# Fitting an antibody to a charged, helical surface

The site posed a problem of mixed chemistry. Its helices and neighbouring loops set leucines and tyrosines among lysines, glutamates and an arginine. A binder had to cover the oily patches while leaving each charged group either a polar partner or access to water.

The target was a cobalamin adenosyltransferase-like domain-containing protein from Clostridium, and the binder was an antibody Fv. Every complex described here was modelled, so both structures and binding outcomes were predictions rather than measurements.

Target sequence: MKKNIDLISYPFLNEDFGPVDHEVLTDYLSSILGRIYSLNTPLKEETFWLMDKVLHLNGSIRGKLAIFDSDIKYGLNLISKLKSYNKDRISGFVYPIGHPIACEYHVARGIAKRVCRNLYLLKKSGTKVPEILLDFSNLITNLLFLFSLEVNRLNNIQEKIFISKSY

Starting antibody: VH: QVQLVQSGAEVKKPGASVKVSCKASGYTFTNYNMNWVRQAPRQGLEWMGMIIPNSGSTRYAQKFKDRVTMTRDTSTSTVYMELSSLRSEDTAVYYCARTISRGILGDALAYWGQGTLVTVSS VL: DIVMTQTPLSLSVTPGQPASISCRSSESLLLFDGSSLLYWYLHKPGQPPQLLIYLASDRASGVPDRFSGSGSGTDFTLKISRVEAEDVGVYYCMQDMAFPFTFGGGTKVEIK

Folding the sequences together gives this model.
């Protein structure tokens, strides 16, 4: 008997460490951003843009490079404006608490850090990783932090500063 | 065609409140932010705050934050600005203004309501 | 707050002659794509304000090409190549780089 088609895994999920690990992480990140979008974040346009670019980032290792200089500039413009909006809130590490949507951006940021780390590991393992993808992955982590600050600000919730005892 | 139609002129006594409406038509109401700008007699334009209609989230200028409330009704495509504890210096024409495009990079105030005169006198 | 300073406070212009209005911000309005978050409005008597220029230099829809904006960062200029009677009013610059959004003090343009 042939195995039921719904029991057959995608072939690339059986691969050794490589592009598949990037693809699984970026797919997960896009799903978190999709959830935040569907929760009607006050940053709906920006979150959709980022979700779309994470899906293009997903394919940019195994397939054609699909992150461009214009995407970097757009992301940097968002960062500039959000830093200006939240100037009084950027003073150190903060507890990842506040409005539920802000908390979702903190969760997404955690996944984005894993994406960034995985791209560096892929590069060290000999996989071709264009520099623009490393730049973009770092941009994503900074942008998601600012998204969390903006959501808290729009909901009149002040961050709580974390002071490490380890440093 | 984008249209913003505001409620009519109001005369109020000091200490009262006023609620100005701004009914939007000609576009998808929840896709664009709405701002409120006022102009007192012989004065310049002054930004008061904004509302994000899809979430209801607001941002107010510090000067007004304790006295202003902006709300929206998505079923009627209407934004409201309520200013409480009115003073004589709150006498002004109040405008609603929609952004040129979606998102925080599109905040130019492209479409304006006709204005609502609020007079505060004893 | 970002302070927006306009000069001159008023301008009396012979019809058909050029006019120039200056706006200076207390902080940079520059974005990474080279654009600046600076806008020009015209407030004619009896009408709501009208957007003329967005992002320092882009004309809004329906605005005549005799209006042009220039400048970057902190120093901006609105030029009217040939002032017409319909251009009378008060001109305002505005920034949206930071909350609160702030306007310049205005420049009244009159025909002499």
């Amino acid at each position: 008997m042939k195995k039921n088609i719904d029991l057959i895994s995608y072939p690339f999920l059986n691969e050794d460490f490589g592009p598949v690990d990037h693809e699984v992480l970026t797919d997960y990140l896009s799903s978190i951003l999709g959830r935040i979008y569907s929760l009607n974040t006050p940053l709906k346009e920006e979150t959709f843009w980022l979700m779309d670019k994470v899906l293009h980032l997903n394919g940019s290792i195994r397939g054609k490079l699909a992150i461009f200089d214009s995407d970097i500039k757009y992301g940097l413009n968002l960062i500039s404006k959000l830093k200006s909006y939240n100037k009084d809130r950027i003073s150190g590490f903060v507890y990842p608490i506040g409005h539920p949507i802000a908390c979702e951006y903190h969760v997404a940021r955690g996944i984005a850090k894993r994406v960034c780390r995985n791209l560096y590991l892929l590069k060290k393992s000999g996989t071709k990783v264009p520099e623009i993808l490393l730049d973009f992955s770092n941009l994503i982590t900074n942008l998601l932090f600012l998204f969390s600050l903006e959501v808290n600000r729009l909901n009149n919730i002040q961050e709580k500063i974390f002071i490490s005892k380890s440093y | 065609q984008v249209q913003l139609v505001q409620s009519g002129a109001e005369v109020k006594k000091p200490g009262a409140s006023v609620k100005v409406s701004c009914k939007a038509s000609g576009y998808t109401f929840t896709n664009y932010n709405m701002n409120w700008v006022r102009q007192a007699p012989r004065q310049g334009l002054e930004w008061m705050g904004m509302i994000i209609p899809n979430s209801g989230s607001t941002r107010y200028a510090q000067k007004f934050k304790d006295r202003v409330t902006m709300t929206r009704d998505t079923s009627t495509s209407t934004v409201y600005m309520e200013l409480s504890s009115l003073r004589s210096e709150d006498t002004a024409v109040y405008y609603c203004a929609r952004t040129i495009s979606r998102g925080i990079l599109g905040d130019a105030l492209a479409y304006w309501g006709q204005g609502t005169l609020v007079t505060v006198s004893s | 707050d970002i302070v927006m300073t306009q000069t001159p406070l008023s301008l009396s212009v012979t019809p058909g002659q050029p006019a120039s209005i200056s706006c200076r911000s207390s902080e940079s309005l520059l974005l990474f794509d080279g654009s600046s978050l600076l806008y020009w409005y015209l407030h004619k008597p009896g009408q709501p304000p009208q957007l003329l220029i967005y992002l320092a230099s882009d004309r809004a829809s329906g605005v005549p090409d005799r209006f042009s904006g220039s400048g970057s960062g902190t120093d901006f200029t609105l030029k009217i190549s040939r002032v017409e009677a319909e251009d009378v009013g008060v001109y305002y610059c505005m920034q949206d780089m930071a909350f609160p959004f702030t306007f310049g003090g205005g420049t009244k343009v009159e025909i002499k």

Antibody residues carry the prefix H: for the heavy chain or L: for the light chain, and unprefixed residues belong to the target. Numbering is sequential along each chain and follows no antibody scheme. A script chose the mutations, building each variant on the best design so far, called the parent.

## H:p.Ile104Arg

All told, the H:p.Ile104Arg variant was predicted to bind far more weakly than the parent. H:Ile104, in the CDR-H3 loop, had nestled among Glu46, Leu78, Leu82 and Tyr85, while its backbone hydrogen-bonded to Glu46 and Lys81. With arginine, no reliable complex emerged. A long, charged side chain probably suited this largely hydrophobic patch poorly, despite the nearby glutamate. The parent was kept.

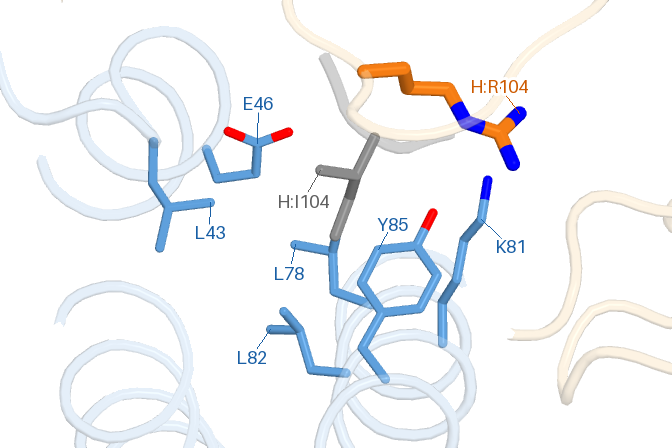
H:p.Ile104Arg is overlaid on the parent's pose, with the old side chain gray, the new one orange, and target residues including Glu46, Leu78, Leu82 and Tyr85 blue. These views use one predicted model apiece and draw its polar contacts as dashes; the text counts only contacts that most of the models share.

## H:p.Ser57Ile

It seemed from the modelling that H:p.Ser57Ile bound much less strongly than the parent, and it was dropped. The CDR-H2 serine had rested against Leu154, whereas the variant could not be placed with confidence. Isoleucine lacks a hydroxyl and branches close to the backbone, and either feature may have been unwelcome.

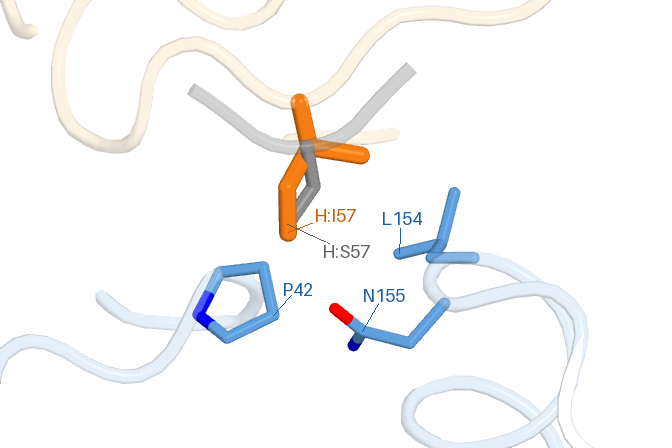
H:p.Ser57Ile is shown beside target residues Pro42, Leu154 and Asn155.

## H:p.Ile52Val, H:p.Ser101Gly, H:p.Gly106Tyr and H:p.Asp107Thr

The takeaway for H:p.Ile52Val, H:p.Ser101Gly, H:p.Gly106Tyr and H:p.Asp107Thr together was that predicted binding deteriorated sharply. In the parent, H:Ile52 had touched Leu154, and H:Asp107 had formed a salt bridge with Lys81 and a hydrogen bond with Tyr85. H:Ser101 and H:Gly106 had made no consistent contact. The variant's binding geometry was uncertain, and this result could not assign blame to any one mutation. The set was discarded.

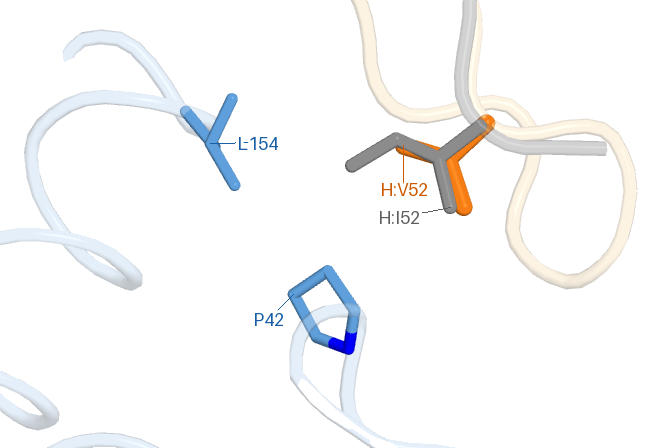
H:p.Ile52Val is overlaid on the parent's pose near target residues Pro42 and Leu154.

## H:p.Asp107Thr

When H:p.Asp107Thr was introduced alone, predicted binding improved. Threonine replaced the aspartate's salt bridge to Lys81 with a hydrogen bond and gave up the bond to Tyr85.

Losing a salt bridge need not be costly, because stripping water from a charged group carries its own penalty. Lys81 already paired with L:Asp96, so a neutral partner may have served better than another acid. This variant became the parent.

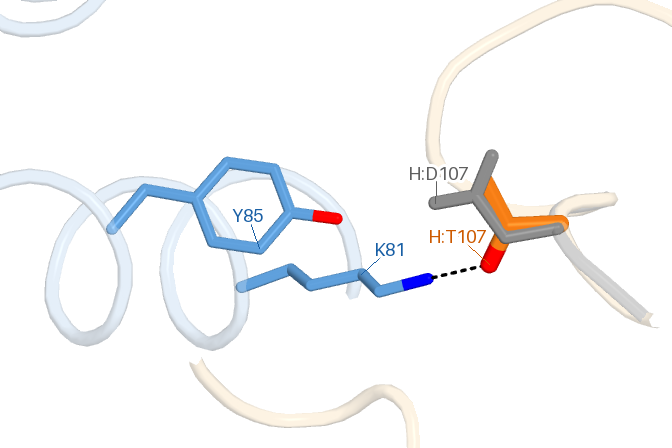
H:p.Asp107Thr is shown with target residues Lys81 and Tyr85.

## L:p.Phe32Leu

Judged against the parent, the L:p.Phe32Leu variant's predicted hold was looser. The CDR-L1 phenylalanine had lain against Leu76, with its backbone hydrogen-bonded to Asn77. Leucine touched Leu76 and Ser80 but lost that bond. Nearby, L:Asp33 gained packing against Asn77, while L:Asp96 lost its backbone bond to Lys81. The aromatic ring may have helped seat the light chain for these hydrogen bonds, and it was retained.

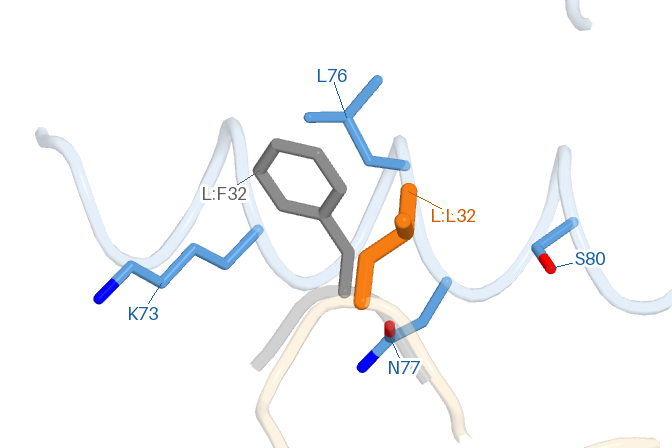
L:p.Phe32Leu is shown with target residues Lys73, Leu76, Asn77 and Ser80.

## H:p.Ile100Leu

For H:p.Ile100Leu, computed binding was about steady. Neither side chain made lasting contact with the target from this CDR-H3 position, so exchanging similar hydrophobic residues plausibly changed little. The parent stayed in place.

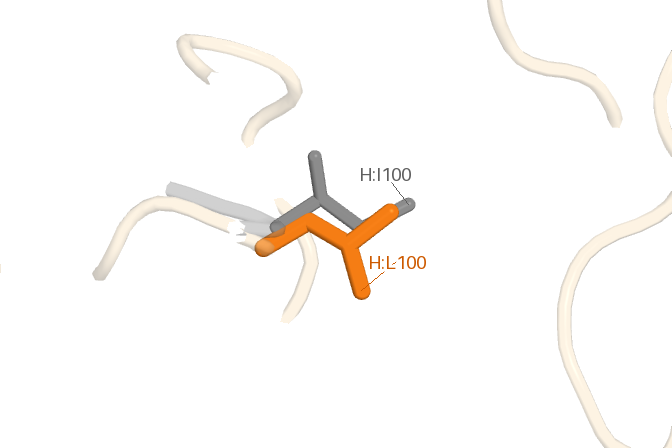
H:p.Ile100Leu is shown with no target residue close enough to draw.

## L:p.Asp96Ile

All told, the L:p.Asp96Ile variant was expected to bind far more weakly. The CDR-L3 aspartate had held Lys81 through both a salt bridge and a backbone hydrogen bond, and its replacement left no convincing bound arrangement. Isoleucine probably deprived a partly enclosed lysine of its remaining acidic partner. The aspartate was kept.

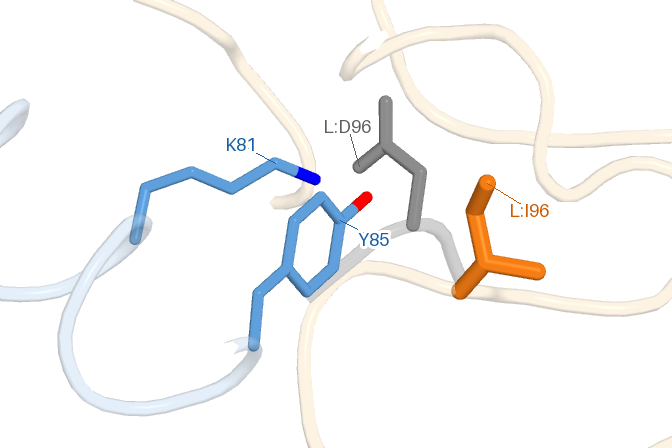
L:p.Asp96Ile is shown beside target residues Lys81 and Tyr85.

## H:p.Gly106Tyr

It seemed from the prediction that H:p.Gly106Tyr bound more strongly than the parent. Glycine had made no persistent contact, and tyrosine only grazed Asn77 and Lys81, but the surrounding contacts shifted. H:Leu105 gained a backbone hydrogen bond to Lys81 as H:Thr107 lost its bond to that lysine. H:Ile104 exchanged Leu78 and Tyr85 for Leu43, and L:Asp33 settled against Asn77.

The benefit may therefore have been indirect, arising from a reshaped or less flexible CDR-H3. This variant became the parent, which now carried two mutations that had earlier been discarded as part of a group.

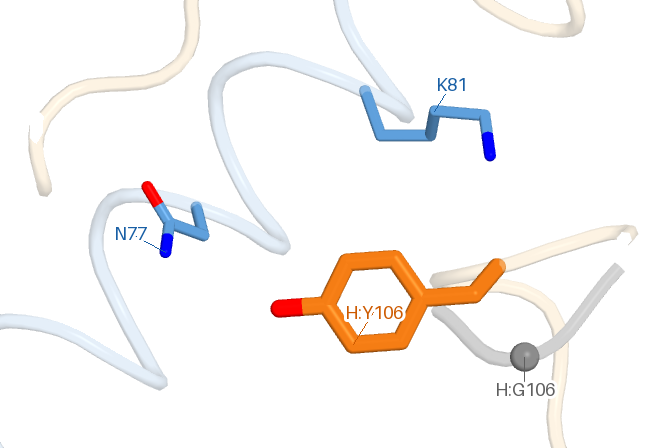
H:p.Gly106Tyr is shown with target residues Asn77 and Lys81.

## H:p.Ile52His

The takeaway for H:p.Ile52His was a steep decline in predicted binding. In this parent, the CDR-H2 isoleucine had spanned Pro42 and Leu154. Histidine kept only Pro42, and H:Asn54 lost its hydrogen bond to the backbone of Thr41. A flat, polar ring apparently fitted less well between these nonpolar side chains, and it was not adopted.

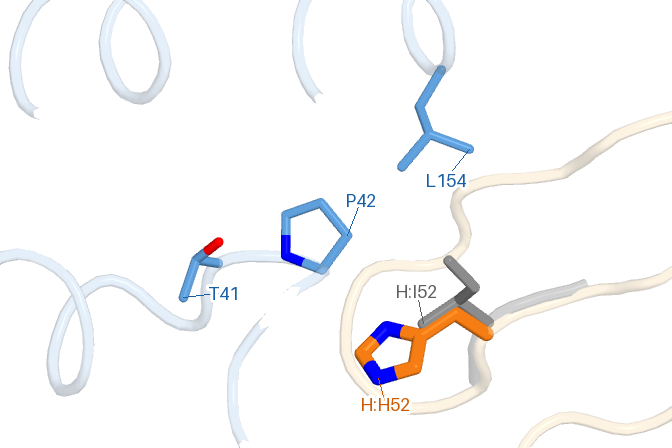
H:p.Ile52His is shown with target residues Thr41, Pro42 and Leu154.

## H:p.Arg59Glu

When H:p.Arg59Glu was introduced, modelled binding weakened greatly. The CDR-H2 arginine had pressed against Arg153, bringing like charges together. Reversing the charge might have relieved that repulsion, yet the variant found no dependable orientation on the target. The contacts did not explain the loss, and the parent was unchanged.

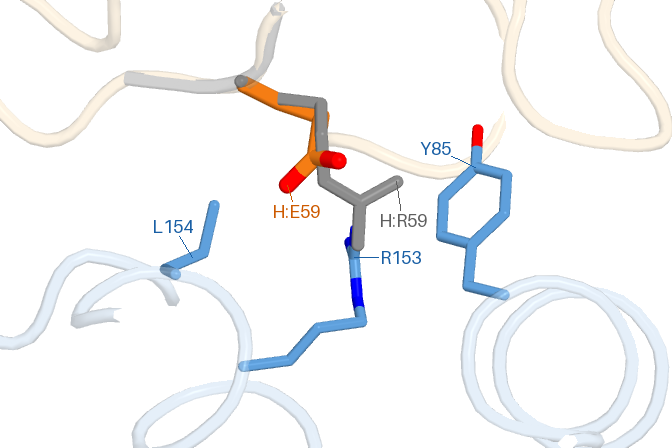
H:p.Arg59Glu is overlaid on the parent's pose near target residues Tyr85, Arg153 and Leu154.

## H:p.Asn54Gln

Judged against the parent, the H:p.Asn54Gln variant's computed grip was far looser. The CDR-H2 asparagine had hydrogen-bonded to the backbone of Asn40 and Thr41 in a target loop, while glutamine gave no trustworthy complex. Hydrogen bonds are sensitive to distance and angle, so the extra methylene may have pushed the amide out of position. Asparagine stayed.

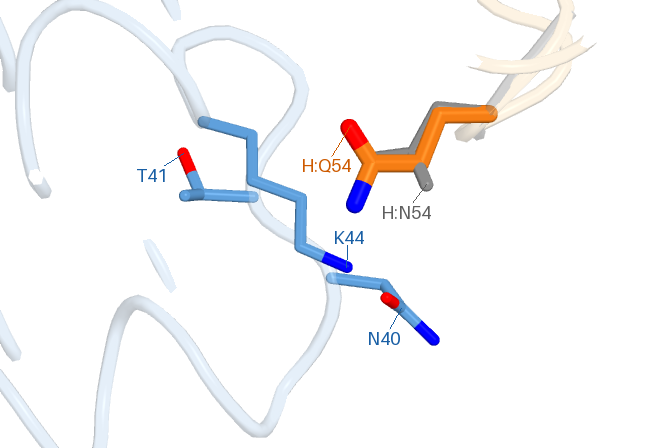
H:p.Asn54Gln is overlaid on the parent's pose near target residues Asn40, Thr41 and Lys44.

## H:p.Arg59Tyr, H:p.Ile104Phe, H:p.Leu105Glu and L:p.Met97Lys

For H:p.Arg59Tyr, H:p.Ile104Phe, H:p.Leu105Glu and L:p.Met97Lys combined, predicted binding was far lower. Beforehand, H:Arg59 had adjoined Arg153, and the backbone of L:Met97 had bonded to Ser84. H:Ile104 had contacted Leu43, Glu46 and Leu82, while H:Leu105 had covered Tyr74, Asn77, Leu78 and Lys81.

The new contacts could not be established. Burying a glutamate or crowding in a phenylalanine could have disrupted the CDR-H3 fit, but neither was tested alone. The parent was retained.

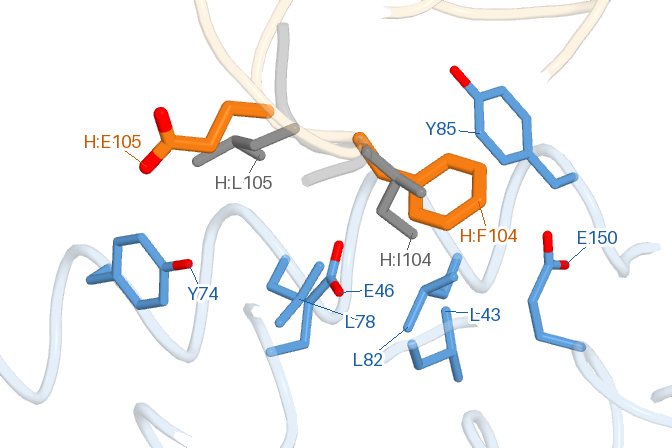
H:p.Ile104Phe and H:p.Leu105Glu are shown among target residues including Leu43, Glu46, Tyr74, Leu78 and Leu82.

## H:p.Ser57Tyr, H:p.Arg59Glu, L:p.Met97Lys and L:p.Phe99Pro

All told, the variant with H:p.Ser57Tyr, H:p.Arg59Glu, L:p.Met97Lys and L:p.Phe99Pro was predicted to bind more strongly. Where serine had merely brushed the target, H:Tyr57 lay against Pro42 and Asn155 and hydrogen-bonded to His99. H:Glu59 replaced the like-charge pairing at Arg153 with a salt bridge. In CDR-L3, L:Lys97 kept the backbone bond to Ser84 and added packing there, while L:Pro99 retained Tyr85 but no longer reached Arg153.

Elsewhere, the framework residue H:Lys65 gained a hydrogen bond to Asn156, and L:Asp33 reached Lys73. In exchange, H:Ile52 lost Leu154, H:Asn54 lost its bond to Thr41, and H:Ser55 lost Pro42.

H:p.Arg59Glu had fared badly alone, so its companions may have repositioned the interface enough for the salt bridge to form. No single mutation could take the credit, and all four passed into the new parent.

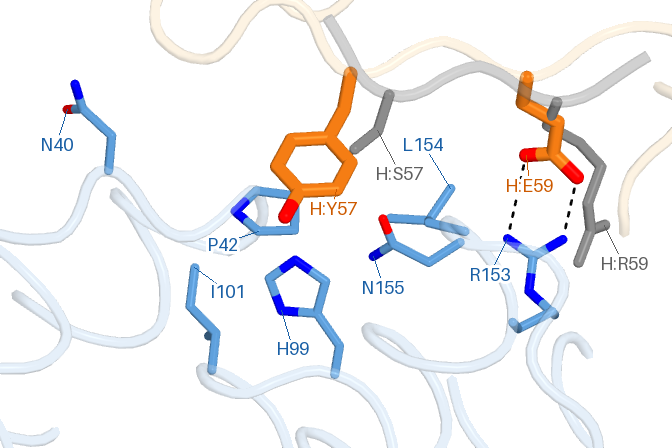
H:p.Ser57Tyr and H:p.Arg59Glu are shown with target residues including Pro42, His99, Arg153 and Asn155.

## H:p.Glu59Leu, L:p.Leu31Phe, L:p.Asp33Ser and L:p.Asp96Ser

It seemed from the modelling that combining H:p.Glu59Leu, L:p.Leu31Phe, L:p.Asp33Ser and L:p.Asp96Ser made binding much weaker. In the parent, H:Glu59 and L:Asp96 had formed salt bridges with Arg153 and Lys81, respectively. L:Leu31 had touched Asn77, and L:Asp33 had hydrogen-bonded to it while also contacting Lys73.

No well-defined complex resulted. Removing several acids that faced basic residues was a plausible cause, although the larger side chain of L:Phe31 could also have contributed. The set was rejected.

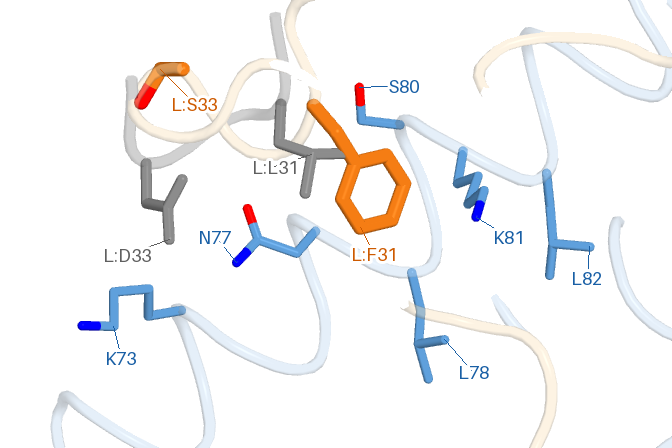
L:p.Asp33Ser and L:p.Leu31Phe are overlaid on the parent's pose near target residues including Lys73, Asn77, Ser80 and Lys81.

## H:p.Arg102Gly

The takeaway for H:p.Arg102Gly was that predicted binding held roughly steady. The CDR-H3 arginine had leaned on Glu45, which glycine scarcely reached, but the backbone of H:Gly103 gained a hydrogen bond to that glutamate. H:Ile104 traded Leu43 and Leu82 for Tyr85, and H:Leu105 gained packing against Lys81. Gains and losses apparently balanced, and the parent was kept.

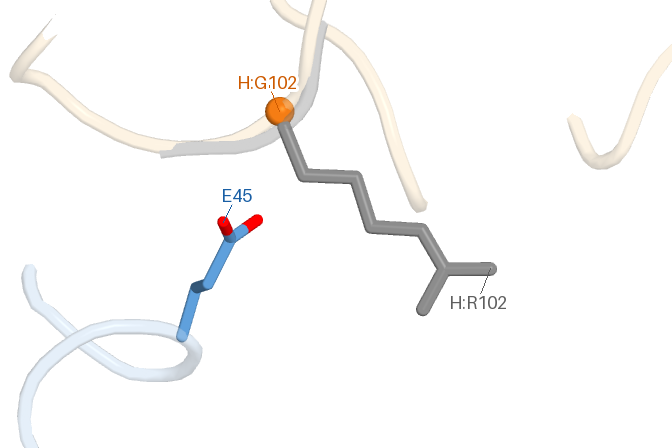
H:p.Arg102Gly is shown beside target residue Glu45.

## The resulting design

The best design carried H:p.Ser57Tyr, H:p.Arg59Glu, H:p.Gly106Tyr, H:p.Asp107Thr, L:p.Met97Lys and L:p.Phe99Pro. It was predicted to bind far better than the starting antibody, and its interface was modelled with confidence.

Final antibody: VH: QVQLVQSGAEVKKPGASVKVSCKASGYTFTNYNMNWVRQAPRQGLEWMGMIIPNSGYTEYAQKFKDRVTMTRDTSTSTVYMELSSLRSEDTAVYYCARTISRGILYTALAYWGQGTLVTVSS VL: DIVMTQTPLSLSVTPGQPASISCRSSESLLLFDGSSLLYWYLHKPGQPPQLLIYLASDRASGVPDRFSGSGSGTDFTLKISRVEAEDVGVYYCMQDKAPPFTFGGGTKVEIK

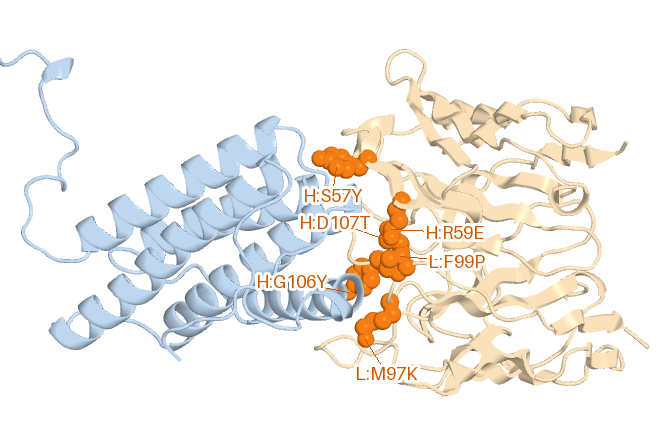
The whole final complex is shown with the target pale blue, the binder pale orange, and the side chains that differ from the start as orange spheres.

## What the predictions favored

At the centre of the site, the predictions favored aliphatic side chains at H:Ile104 and H:Leu105 against the target's leucine-rich patch, with their backbones bonding to Lys81. That lysine was best served by an acid at L:Asp96 and a neutral residue at H:Thr107. H:Tyr106 helped, perhaps by shaping the loop. Along the same target helix, the preferred design kept aromatic L:Phe32 on Leu76 and polar L:Asp33 at Asn77.

In CDR-H2, the predictions favored nonpolar H:Ile52 beside Pro42 and, in the parent where it was tested, the short amide of H:Asn54. H:Tyr57 reaching His99 and H:Glu59 facing Arg153 were favored as a package with L:Lys97 and L:Pro99.

The predictions argued against placing charge in the hydrophobic centre, removing the acid of L:Asp96, substituting isoleucine for H:Ser57, or reversing the charge opposite Arg153 without accompanying changes.